Substitutions in a nanobody against a Chlorobiales periplasmic heavy metal sensor

The target was a periplasmic heavy metal sensor from Chlorobiales: MKRIIFFSWLCLIAALPVQAQERTREGLDWTIQQLSARLKLTPEQEKKIEAIIYDTQEALKKDRESAEGNRWALMRAWRERIQEMDAKIESELQDEQKALYEELKKERRERMMQRIRERRGE

The starting nanobody, numbered sequentially along its chain, was: EVQLQASGGGLVQAGGSLRLSCAASGRTSSDYIMAWFRQAPGKEREFVTAILLKTGSTSYTDSVKGRFTISRDNAKNTVYLEMNSLKPEDTAVYYCATDSYFGFFFPFDPEDYRYWGQGTQVTVSS

Every structure and outcome here was predicted, and none was measured.

We began with Phe102Leu, Phe105Tyr and Tyr113Ile in the nanobody's CDR3. Phe102 lay against target Leu60, Trp78 and Ile82, Phe105 against target Leu35, Ile53 and Met85, and Tyr113 grazed target Arg115. The design ranked far worse than the start. No reliable binding geometry emerged, so contacts could not explain why.

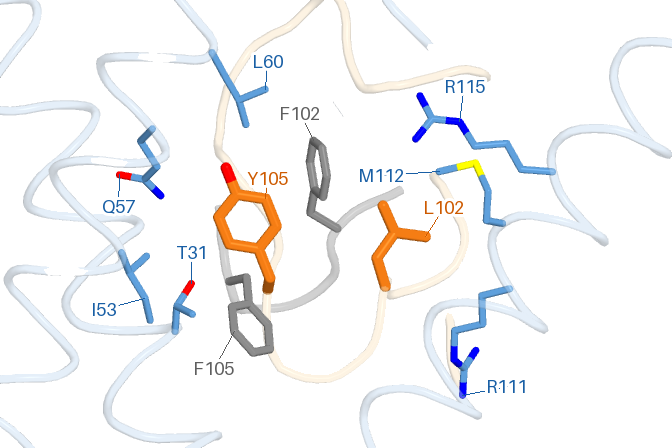
Phe105Tyr and Phe102Leu, with old side chains gray, new ones orange and target residues, including Ile53 and Leu60, blue. Only one of the repeated predictions is pictured each time, with dashes for its possible hydrogen bonds; the description keeps to bonds found in a majority of the models.

Next came Leu52Arg, at a CDR2 residue touching target Trp30 and Gln34, together with Phe105Leu. The predicted effect was negative. Arg52 hydrogen-bonded to target Gln34 but approached the similarly charged target Arg38, while Leu105 fell short of target Ile53, Met85 and Tyr101. Repulsion and lost packing may both have contributed.

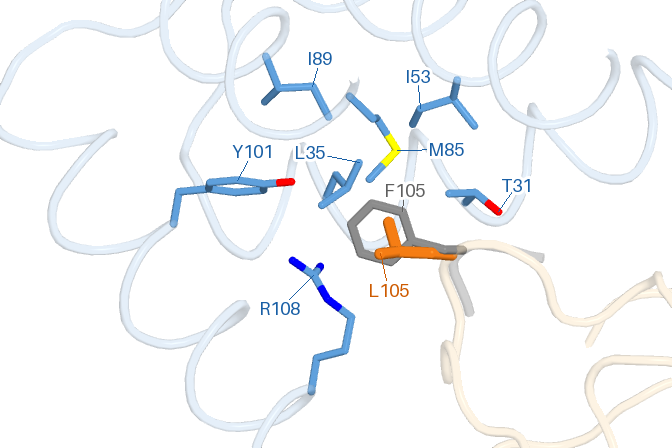
Phe105Leu with target Leu35, Ile53 and Met85.

Ser59Asn and Glu111Tyr changed residues resting on target Trp30 and Arg64, respectively. This pair scored above the start and became the working design. Asn59 stayed on the tryptophan, while Tyr111 reached target Trp78 as well as Arg64, perhaps adding useful aromatic packing.

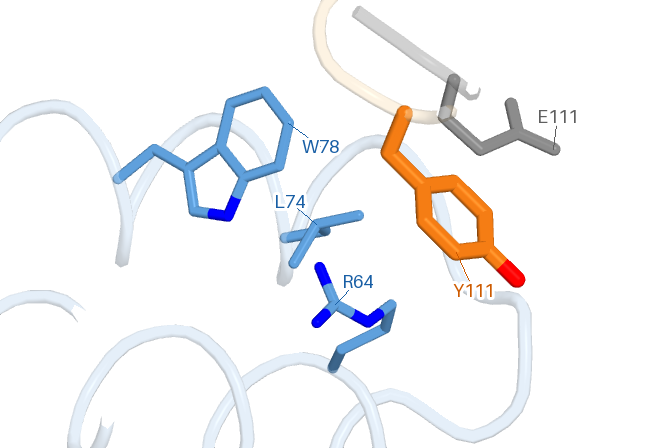
Glu111Tyr with target Arg64, Leu74 and Trp78.

Phe105Met, Phe106Asn and Arg114Ser followed. The rings covered target residues including Ile53, Leu60 and Met85, and Arg114 paired with target Glu118. The substitutions were predicted to destabilize the complex greatly. The nanobody shifted, Met105 kept only a backbone hydrogen bond, and Asn106 touched only target Gln57, suggesting that lost hydrophobic contact was costly.

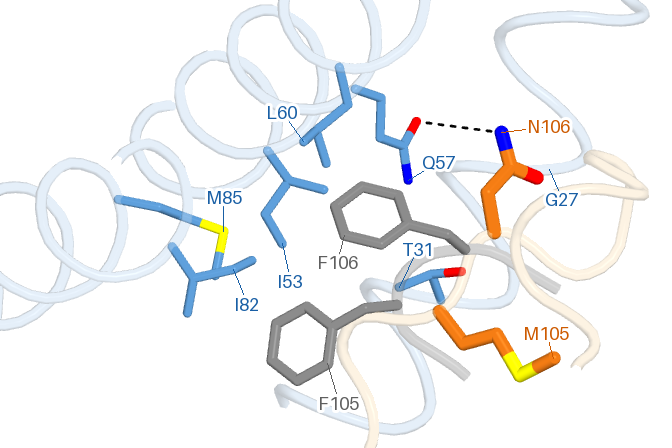
Phe105Met and Phe106Asn with target Ile53, Gln57 and Leu60.

Another design combined Thr58Trp, Phe104His and Arg114Asp. Thr58 had a backbone hydrogen bond to target Trp30, and Phe104 nestled among target Trp30, Thr31, Gln34, Leu35 and Leu104. It scored far below the working design. Trp58 and His104 hardly met the target, which apparently outweighed new salt bridges from Asp114 to target Arg115 and Arg119.

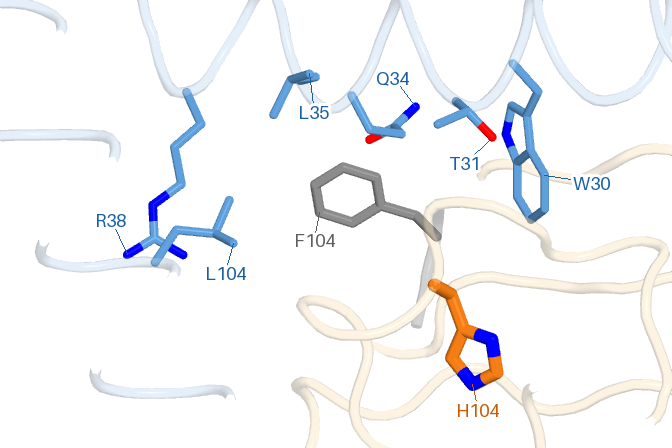
Phe104His with target Trp30, Leu35 and Leu104.

Phe104Gln was then tried with Ser57Asn and Asp109Trp. Ser57 hydrogen-bonded to target Trp30 and Gln34, and Asp109 formed a salt bridge with target Arg64. The result was expected to be a much weaker binder. The nanobody moved, Asn57 lost steady contact, and Gln104 retained only target Leu104. Trp109 found target Leu60 and Trp78, seemingly too little compensation.

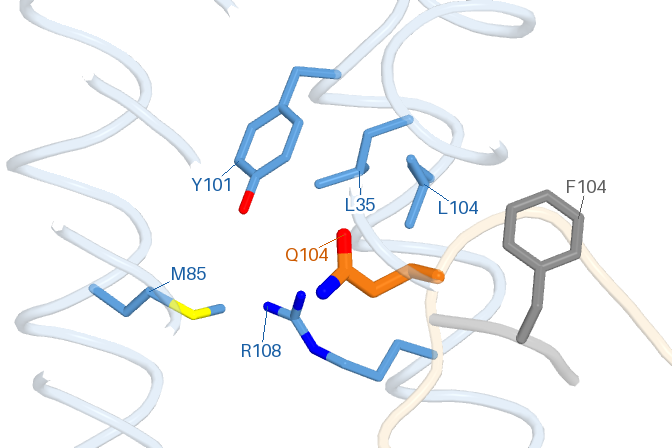
Phe104Gln with target Leu35 and Leu104, the old binder overlaid on the new pose.

Then came Ser100Gly, Phe102Met and the reversion Tyr111Glu. Ser100 made a backbone hydrogen bond to target Arg111, Phe102 touched target Trp78, Ile82 and Arg108, and Tyr111 touched target Arg64 and Trp78. The design ranked better, and all three were carried forward. Gly100 and Met102 preserved their contacts, while Glu111 gave up the tryptophan. Flexible, nonpolar methionine may fit well here, but the contacts did not explain the gain.

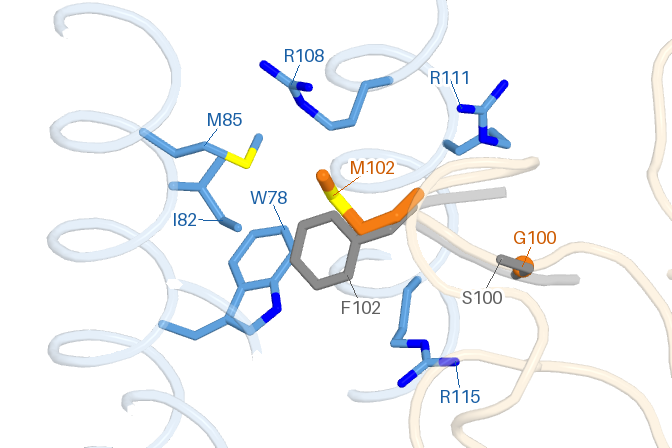
Phe102Met and Ser100Gly with target Trp78, Ile82 and Arg111.

Phe108Ser and Asp109Tyr replaced a ring lying on target Gly27 and the partner of target Arg64. The predicted effect was strongly negative. The nanobody could not be placed with confidence, so blaming the missing salt bridge would be a guess.

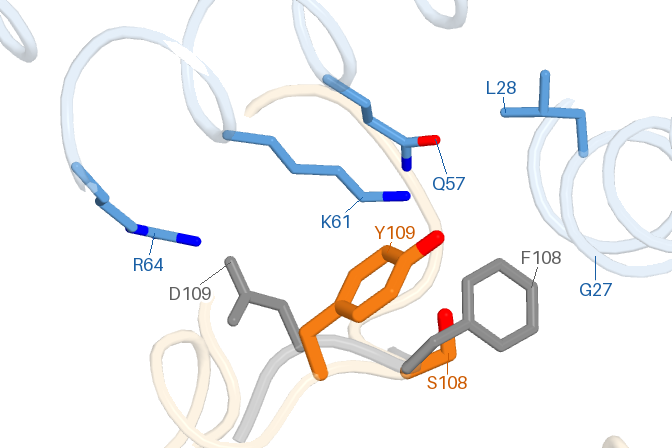
Asp109Tyr and Phe108Ser overlaid on the earlier pose, with target Gly27 and Arg64.

Gly100Gln, Phe104Asp and Phe105His altered the residue bonded to target Arg111 and both rings beside target Leu35. This design ranked far worse. It had no dependable pose, though polar side chains would plausibly suit that hydrophobic surface poorly.

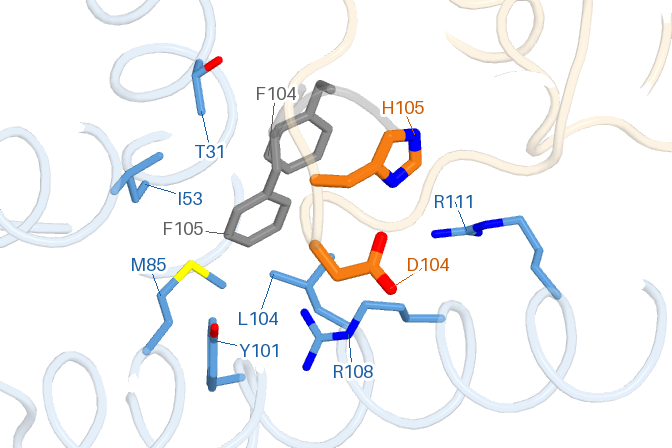
Phe104Asp and Phe105His overlaid on the earlier pose, with target Ile53, Met85 and Leu104.

The same rings changed in Phe104His and Phe105Leu, joined by Tyr113Glu at the fringe of target Arg115. The combination scored far below the working design. Again no convincing pose emerged, leaving the cause unresolved.

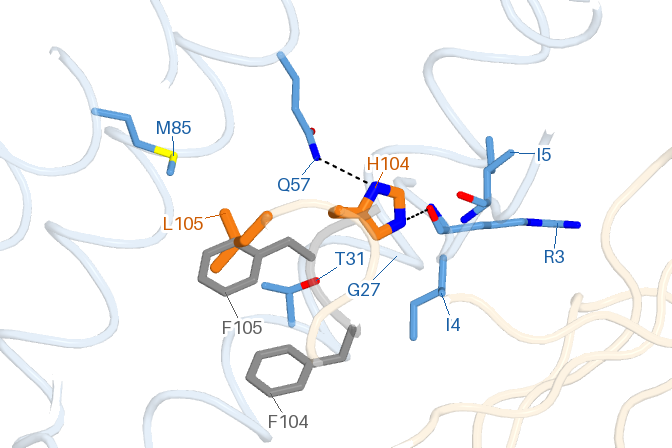
Phe105Leu and Phe104His with target Thr31, Gln57 and Met85.

Gly100Tyr and Gly103Asn added side chains beside target Arg111, while Phe104Thr removed the ring touching target Trp30 and Leu35. A much weaker binder was expected. In a shifted pose, Asn103 hydrogen-bonded to that arginine, but Tyr100 had no lasting contact and Thr104 merely brushed target Gln34. Threonine was probably too small, and the loop may have needed its glycines.

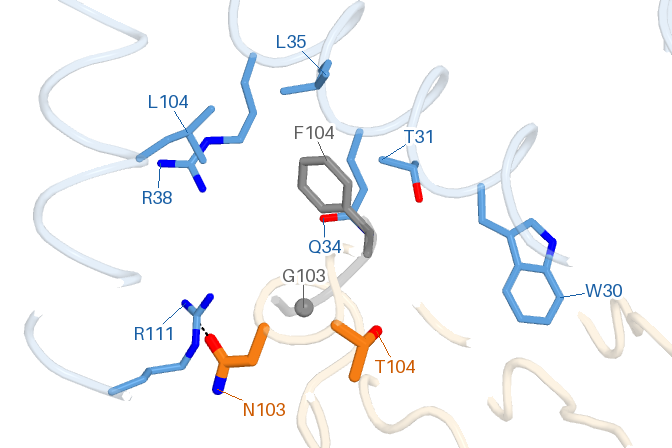
Phe104Thr and Gly103Asn with target Gln34, Leu35 and Arg111.

We then came to Asn59Ser, Tyr101Ile and Phe108Arg. On the target, Asn59 touched Trp30, the tyrosine touched Arg111 and Met112, and the phenylalanine touched Gly27. These substitutions were predicted to stabilize the complex and entered the working design. Ser59 held its contact, Ile101 added target Trp78, Arg108 and Arg115, and the nanobody's Arg108 formed a salt bridge with target Glu26. Broader packing, charge pairing or both could have helped.

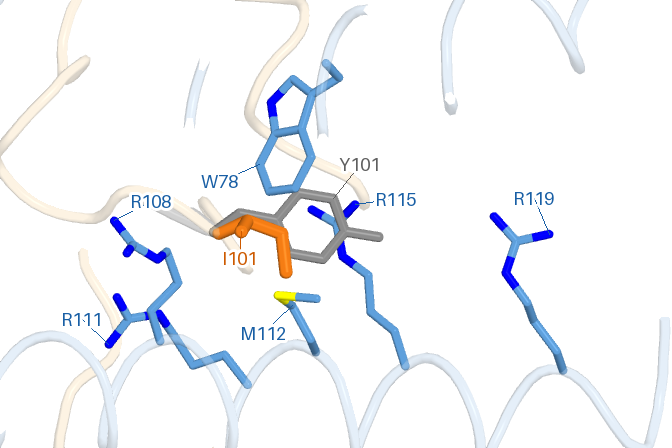
Tyr101Ile with target Trp78, Arg111 and Met112.

Asp31Val, Phe105Ile and Asp112Glu came next. Asp31, in CDR1, sat near the similarly charged target Glu107, Phe105 lay among target Leu35, Ile53, Met85 and Tyr101, and Asp112 had a backbone hydrogen bond to target Arg115. The design ranked far worse. The nanobody shifted and Ile105 lost the ring's packing, which probably mattered more than relieved repulsion or Glu112's new salt bridge to target Arg115.

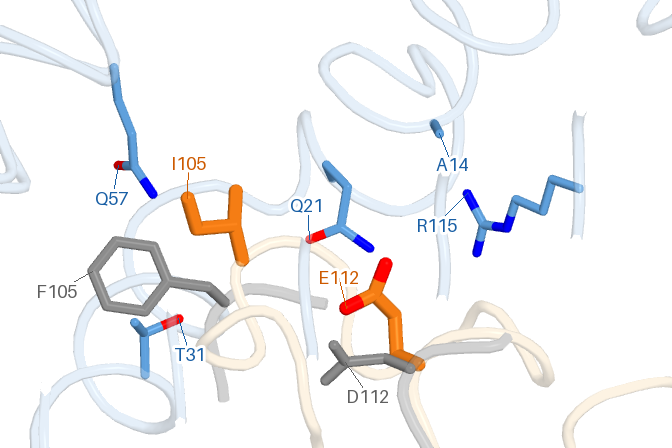
Phe105Ile and Asp112Glu with target Thr31 and Arg115, the old binder overlaid on the new pose.

Ser59Asp, Ile101Leu and Phe106Val changed residues touching, respectively, target Trp30, the target's Trp78 and Met112 region, and target Gln57, Leu60 and Ile82. The predicted effect was sharply negative. Without a trustworthy pose, the added charge could not be separated from the altered hydrophobic shapes.

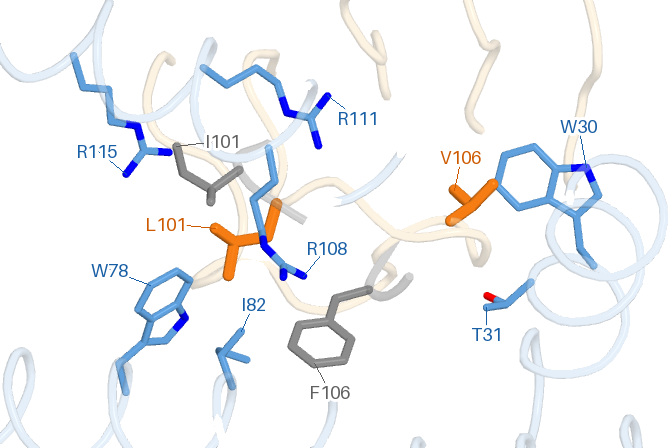
Ile101Leu and Phe106Val overlaid on the earlier pose, with target Trp78 and Ile82.

Pro107Ser and Arg108His replaced a proline against target Trp30 and the arginine paired with target Glu26. This design scored below the working design. Both new residues kept their neighbors, but the salt bridge vanished. Histidine's largely neutral state, or a looser loop without proline, may have been responsible.

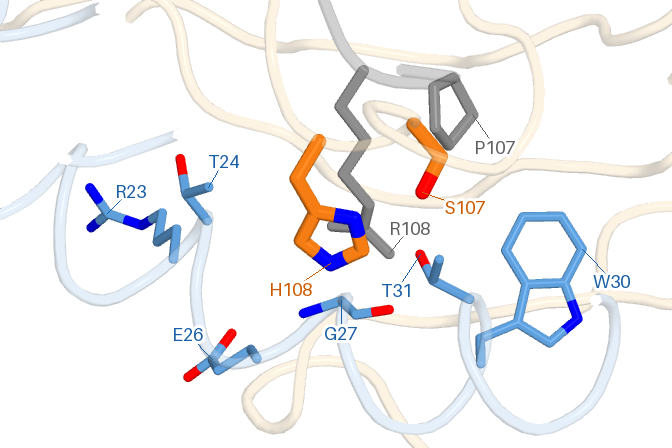
Arg108His and Pro107Ser with target Glu26, Gly27 and Trp30.

The best design overall carried Ser100Gly, Tyr101Ile, Phe102Met and Phe108Arg, and ranked far better than the start: EVQLQASGGGLVQAGGSLRLSCAASGRTSSDYIMAWFRQAPGKEREFVTAILLKTGSTSYTDSVKGRFTISRDNAKNTVYLEMNSLKPEDTAVYYCATDGIMGFFFPRDPEDYRYWGQGTQVTVSS

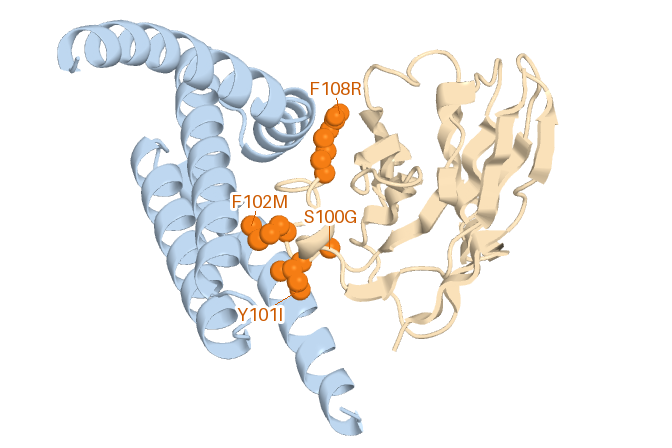
The final complex, with the target pale blue, the nanobody pale orange and substituted side chains as orange spheres.

So what did this target want? The predictions favored a hydrophobic CDR3 against its helices, with phenylalanine at nanobody positions 104, 105 and 106. Every design that replaced one ranked worse, although other substitutions always came along. Beside that core, they favored glycine at 100, nonpolar isoleucine and methionine at 101 and 102, and arginine at 108 facing target Glu26, none tested alone. The best design also kept nanobody Leu52, Ser57, Thr58 and Pro107 around target Trp30, and Asp109 opposite target Arg64. Above all, the predictions argued against exchanging the central rings for smaller or more polar side chains, even alongside new salt bridges elsewhere.